The target is a DUF1684 domain-containing protein from Actinomycetes.

Target sequence: MYEPDPRWVREGRFLPFDTPRPVTVGPAVEGLEHVYDSPGQIEFEPAGTRHRLTAFNGSAPGSLMVLFTDRTSGVTTYAANRSLQIAAPDAEGRVTIDFNRAGNLPCAYTDLATCPLPPAENRLPIAVEAGEKIPLERAGRP

Starting minibinder sequence: LNRRFFYENQFQLWMDATYILEKSGDLDEVYKEIDKFVEELRKNGFSEKFVKEFRKAYRKFFKRQAKRYQ

The two are predicted to dock like this:
């Protein structure tokens, strides 16, 4: 884990699609792609640059889940993805994005699990130095 | 064996188990969901060795995740 940093708690906006949009989520294994409906995107502005992350429906009603990579991926954090659970937007469409809570999926811990790959637009061009690092079980692996 | 079945259902297991933790924090309920999925793996021809290792890995993972919802 990175040390928690309040600068990685970001305010953003949920930008709903008019209708749910199909988004292909491929596994790390070619040929096993699956399509999930996306309710919309989350927009935020770290250091004044606008970024958008395509979101999926979260586990709780109205909540969102985001799969992403960033410039730490494959360096200090797990290469394939990390996830964020995001509470349902408020009445004005505002969300809190706490990158300190960015976490690994089971595939970061075991080869028995297949990793879902984030949509291409969710490859952030910044280093998100927050949240979960490469698991100790995987330390020193490529 | 049926790799599409495994991929689609393992992701759904992760989604369902995450919901249980967010809603109630009930790790025993998560373990029950894992056991249901393990039984489906057996029905779909996965070896007992694979199934036991999968169960062990997923129980450990979600026990770790439960701390994030406390």
């Amino acid at each position: 884990m990175y040390e928690p940093d309040p600068r990685w708690v970001r305010e953003g906006r949920f930008l709903p699609f008019d209708t749910p949009r199909p988004v292909t989520v491929g596994p790390a294994v070619e040929g096993l792609e699956h399509v999930y409906d996306s309710p919309g995107q989350i927009e935020f502005e770290p250091a004044g640059t606008r970024h958008r992350l395509t979101a999926f429906n979260g586990s709780a009603p109205g909540s969102l889940m985001v799969l992403f990579t960033d410039r730490t991926s494959g360096v200090t954090t797990y290469a394939a993805n990390r996830s964020l659970q995001i509470a349902a937007p408020d009445a004005e469409g505002r969300v809190t994005i706490d990158f300190n809570r960015a976490g690994n999926l089971p595939c970061a811990y075991t080869d028995l699990a297949t990793c879902p790959l984030p949509p291409a637009e969710n490859r952030l061009p910044i280093a998100v130095e927050a949240g979960e690092k490469i698991p100790l079980e995987r330390a020193g692996r490529p | 064996l049926n790799r599409r079945f495994f991929y689609e259902n393992q992701f759904q297991l992760w989604m369902d188990a995450t919901y249980i933790l967010e809603k109630s924090g009930d790790l025993d309920e998560v373990y029950k969901e894992i056991d249901k999925f393990v039984e489906e793996l057996r029905k779909n021809g996965f070896s007992e060795k694979f199934v036991k290792e999968f169960r062990k890995a997923y129980r450990k993972f979600f026990k770790r995740q439960a701390k994030r919802y406390q």

Every structure and outcome here is computed, and none is measured.

## Design 1

The predicted affinity of the R3→D, E8→L, W14→S variant comes out even with the starting binder, which remains the working design. On binder helix 1, the small serine keeps target P106 but gives up M65, S83 and L105. New contacts, including binder L8 against target Y36, may compensate.

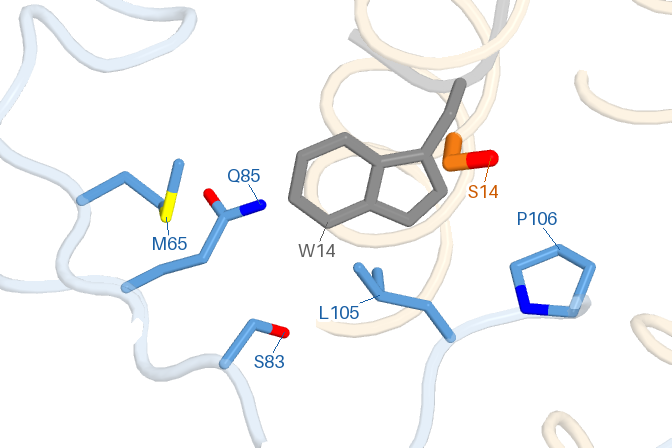
W14→S near target M65, S83, L105 and P106, with the old side chain gray, the new one orange and target residues blue. Each close-up shows one of several predicted models, with close polar atoms joined by dashes; the discussion ignores those that don't recur across predictions.

## Design 2

R3→W with Y7→H yields a binder predicted to grip just as firmly as the working design, which stays. Binder position 3 loses its hold on target L32. The histidine covers less of the target than tyrosine does, but hydrogen-bonds to its T114, perhaps balancing the loss.

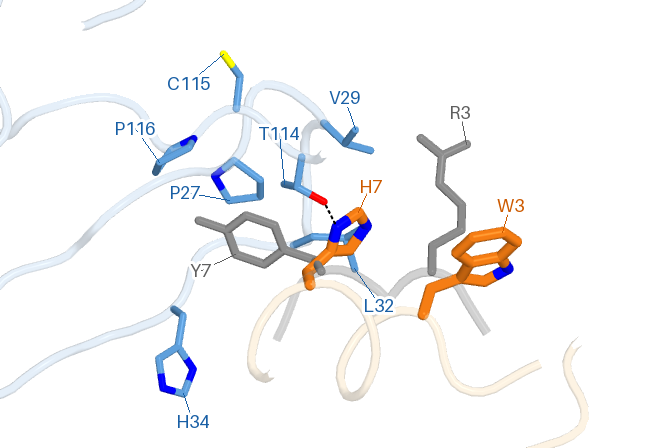
Y7→H and R3→W near target P27, L32, H34 and T114.

## Design 3

For F11→M, M15→Q, E22→Q and F61→Y, the computed binding verdict is favorable, and all four enter the working design. On binder helix 3, Y61 retains the ring's packing while its hydroxyl can now bond to the backbone of target N104. Binder Q15 adds hydrogen bonds to target N57 and Q85, binder Q22 bonds to target S59, and binder M11 reaches target L105. Amides plausibly suit the polar patch around target S59, though no single replacement can claim the gain.

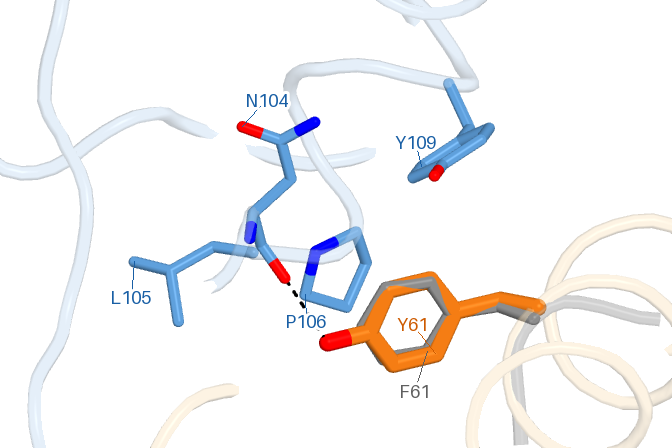
F61→Y beside target N104, L105, P106 and Y109.

## Design 4

Versus the working design, the W14→Y, Y58→F, Y61→F variant is predicted to bind equally well and is set aside. Contacts with target M65 and S83 disappear, as does the bond to its N104. All three rings still rest on target P106, which may be enough.

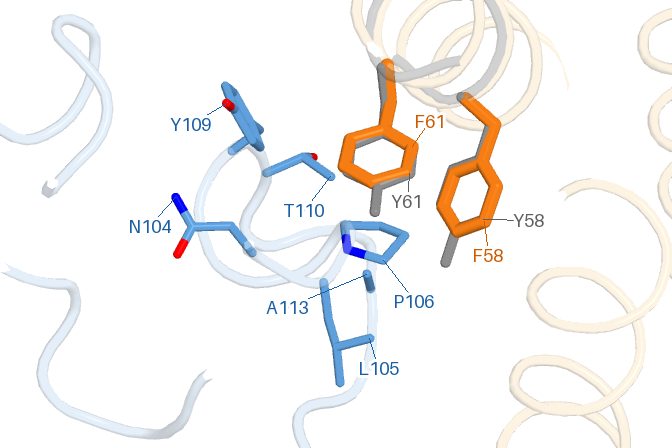
Y61→F and Y58→F around target N104, P106, Y109 and A113.

## Design 5

Swap in Y19→I, A57→L, Y61→R and R68→E, and predicted binding ends up far weaker, so the working design stands. The variant cannot be placed reliably, leaving its contacts unknown. Possible causes are losing the ring against target P106 and Y109, and reversing the charge that pairs with target E132.

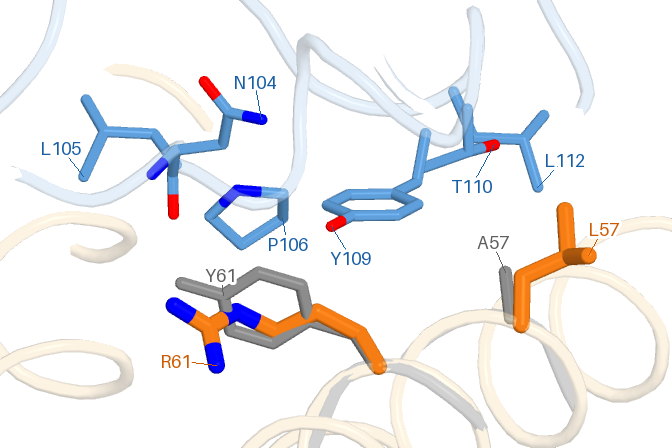
Y61→R and A57→L, laid onto the working design's pose, near target P106, Y109 and T110.

## Design 6

The E8→Q, Q10→Y, Y58→M, Y61→A variant is modelled as a much weaker binder than the working design and is dropped. Its position on the target is also uncertain. Stripping rings from target P106 and removing the amide that bonds to target T114 could both hurt.

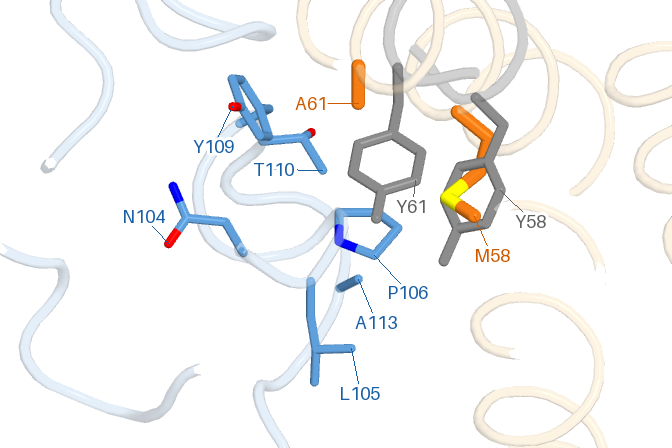
Y61→A and Y58→M near target P106, Y109 and A113.

## Design 7

With Y7→F, W14→Y, T18→I and E29→K, predicted affinity comes out level with the working design, and nothing is kept. Binder F7 adds contact with target P27, while binder Y14 falls short of target M65 and S83. The isoleucine keeps the threonine's partners, and position 29, on binder helix 2, makes no lasting contact.

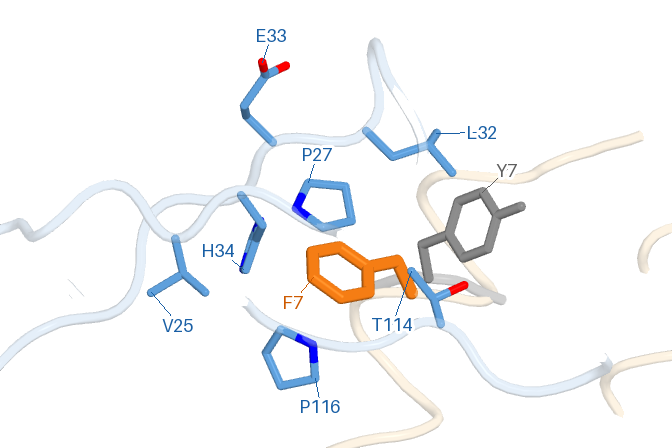
Y7→F among target P27, L32, H34 and T114.

## Design 8

Y7→H, Q10→T, Y61→W and R68→Y yield a binder expected to grip less firmly than the working design, which stays. Hydrogen bonds to the target backbone at T114, N104 and R101 vanish, along with the salt bridge to target E132. Binder W61 still lies against target P106 and Y109, suggesting that ring packing does not make up for these polar links.

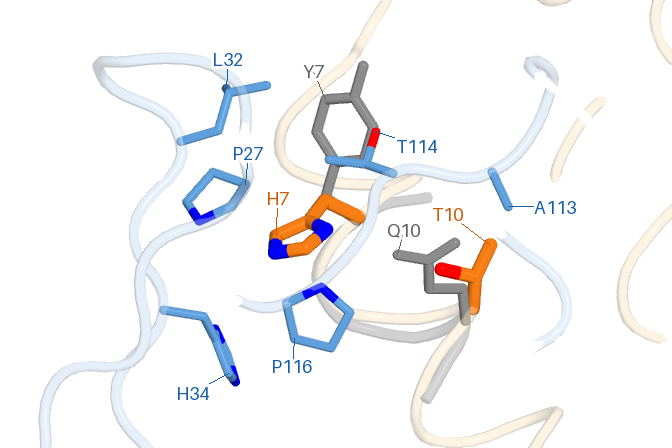
Y7→H and Q10→T near target P27, H34 and T114.

## Design 9

For Y7→N and Q10→M, the predicted binding verdict is neutral, and neither is adopted. Binder M10 trades a backbone hydrogen bond for packing across target A113 and T114, while binder N7 forms its own bond to target T114. A long, unbranched side chain may be what binder position 10 needs.

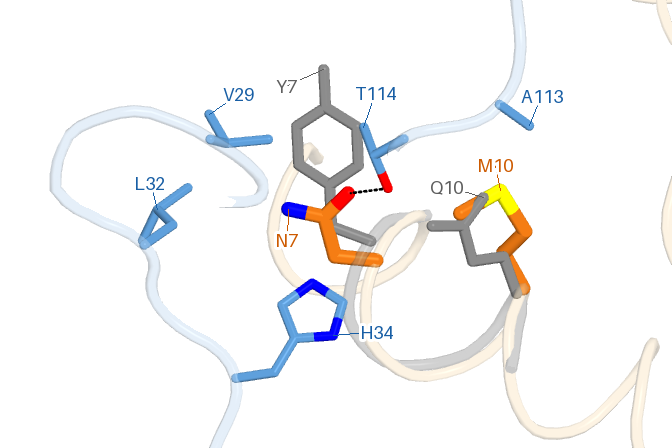
Y7→N and Q10→M near target H34, A113 and T114.

## Design 10

Versus the working design, the L1→Q, F50→Y, F54→W variant binds better in the prediction and takes its place. On binder helix 3, Y50 adds a hydrogen bond to the backbone of target L112, and the larger W54 presses against that leucine, which phenylalanine only grazes. Binder position 1 makes no stable contact, so the aromatic pair is the likelier cause.

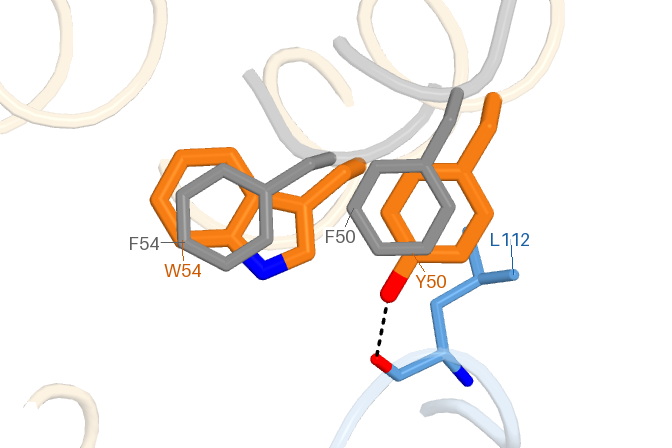
F50→Y and F54→W around target L112.

## Design 11

Swap in Q10→I, M11→F, K60→E and R68→Q, and the binder is predicted to end up weaker, so none is kept. Salt bridges to target E137 and E132 are lost, as are bonds to the target backbone at R101, A102 and T114. Binder F11 adds contact with target M65, apparently too little to compensate.

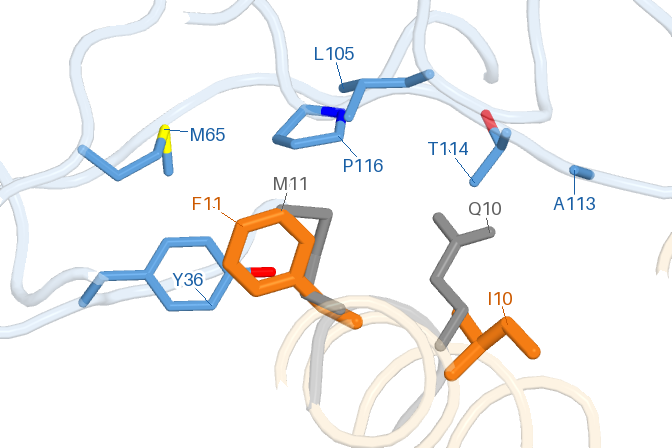
M11→F and Q10→I near target Y36, M65, T114 and P116.

## Design 12

The R3→L, R4→Q, T18→I, K52→R variant is computed to be a stronger binder and becomes the working design. Early in binder helix 1, L3 and Q4 both settle against the hydrophobic target L32, and the backbone hydrogen bond shifts from target G31 to E33. This region probably supplies the gain, since binder I18 keeps the same partners and binder R52 has no consistent one.

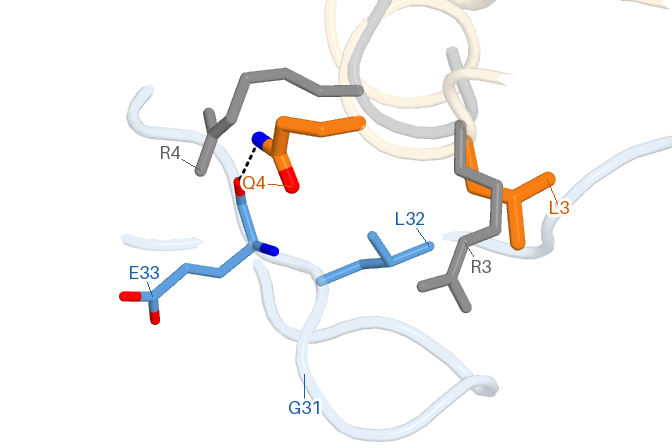
R4→Q and R3→L beside target G31, L32 and E33.

## Design 13

The predicted affinity of the Y7→I, Y61→F variant comes out behind the working design, and it is discarded. Binder I7 bonds through its backbone to target H34 and Y36, but abandons most of the tyrosine's contacts, including target P27, L32 and T114. The bond to target N104 also goes. Because design 4 tolerates Y61→F, the branched isoleucine is the main suspect.

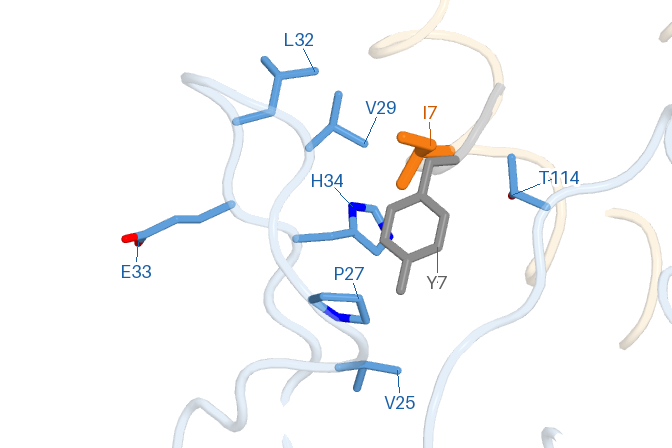
Y7→I among target P27, L32, H34 and T114.

## Design 14

Y7→F with Q65→E yields a binder predicted to grip more firmly, and both join the working design. Binder F7 gives up hydrogen bonds to the backbone of target V25 and G26 and packs against them instead, so a nonpolar ring may suit this pocket. Yet Y7→F is also part of the neutral design 7, and binder E65 sits near the like charge of target E132. The contacts do not fully explain the gain.

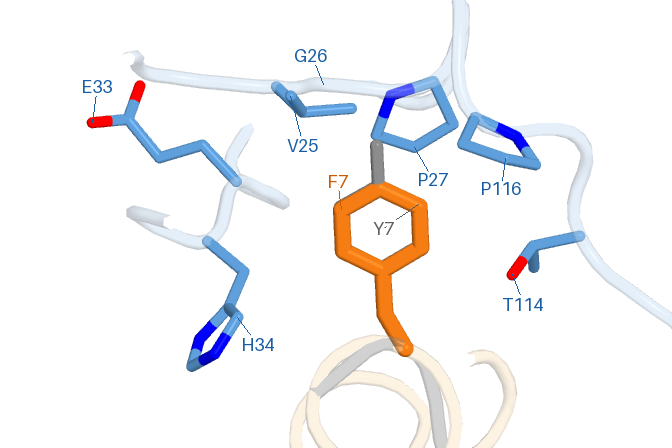
Y7→F among target V25, G26, P27 and H34.

## Design 15

For F6→L, M11→F, Y50→L and Y58→W, the computed binding verdict is strongly unfavorable, and the working design holds. Binder L6 loses target A113, and binder L50 has no hydroxyl to offer the backbone of target L112. However, binder Q10, W54 and W58 all gain bonds to that backbone, and binder F11 packs more widely, so the size of the drop is unexplained.

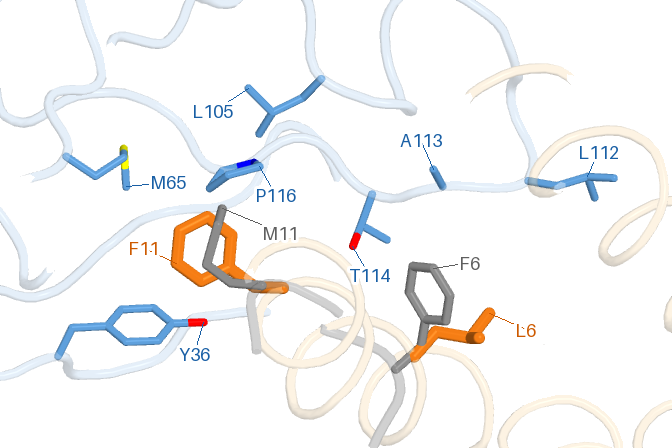
M11→F and F6→L near target Y36, M65, A113 and T114.

## Design 16

Versus the working design, the F7→Y, D16→R, Y58→F variant is predicted to bind worse and is left behind. The tyrosine regains a bond to target V25, but both it and binder Q4 lose target L32, which may be the cost. Binder F58 keeps the same partners, and binder position 16 has no regular contact either way.

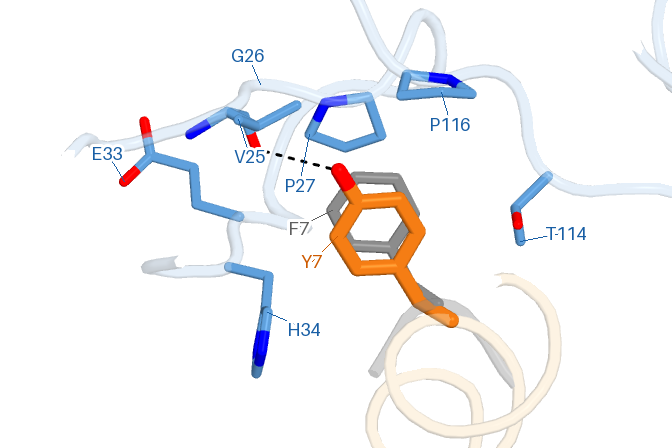
F7→Y near target V25, P27, H34 and P116.

## Design 17

Swap in F7→Y and W14→Y, and the binder is expected to bind just like the working design, which stays. Here binder Y7 retains target L32 while bonding to target V25 and G26, suggesting that either ring can serve. Binder Y14 keeps target L105 and P106, and binder M11 picks up the vacated target M65.

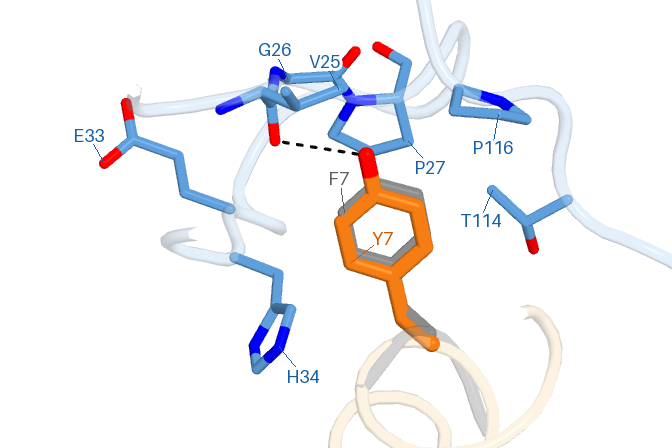
F7→Y near target V25, G26, H34 and T114.

## What the target wants

The best overall is design 14, predicted to bind far better than the start, with a confidently modelled interface.

Final sequence: QNLQFFFENQMQLWQDAIYILQKSGDLDEVYKEIDKFVEELRKNGFSEKYVREWRKAYRKYFKREAKRYQ

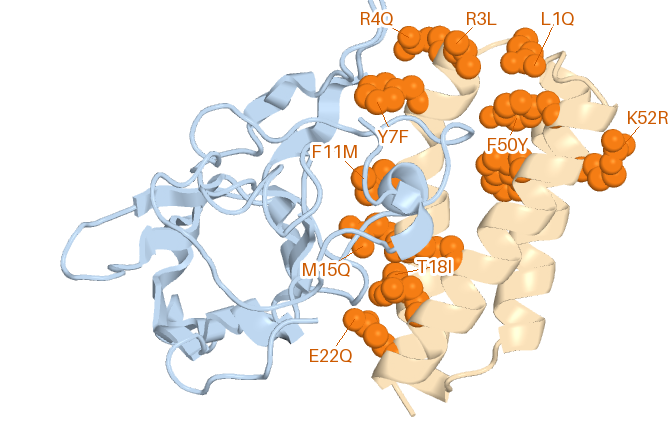
The final complex, with the target pale blue, the binder pale orange and side chains that differ from the start as orange spheres.

On binder helix 1, the predictions favor L3 and Q4 against target L32, and phenylalanine or tyrosine at position 7 between target P27, H34 and T114, although earlier designs tolerate histidine or asparagine there. They favor unbranched glutamine or methionine at binder position 10, methionine at 11, and glutamines at 15 and 22 for the polar patch around target S59. Binder W14 packs broadly but appears replaceable.

On binder helix 3, they favor Y50 and W54 around target L112, tyrosine or phenylalanine at binder positions 58 and 61 over target P106, and binder R68 reaching the backbone of target R101.

They argue against branched side chains at binder positions 7 and 10, removing the rings at 6, 50 or 61, and giving up the positive charge at 68. Each of these changes comes bundled with others, so these preferences remain inferences.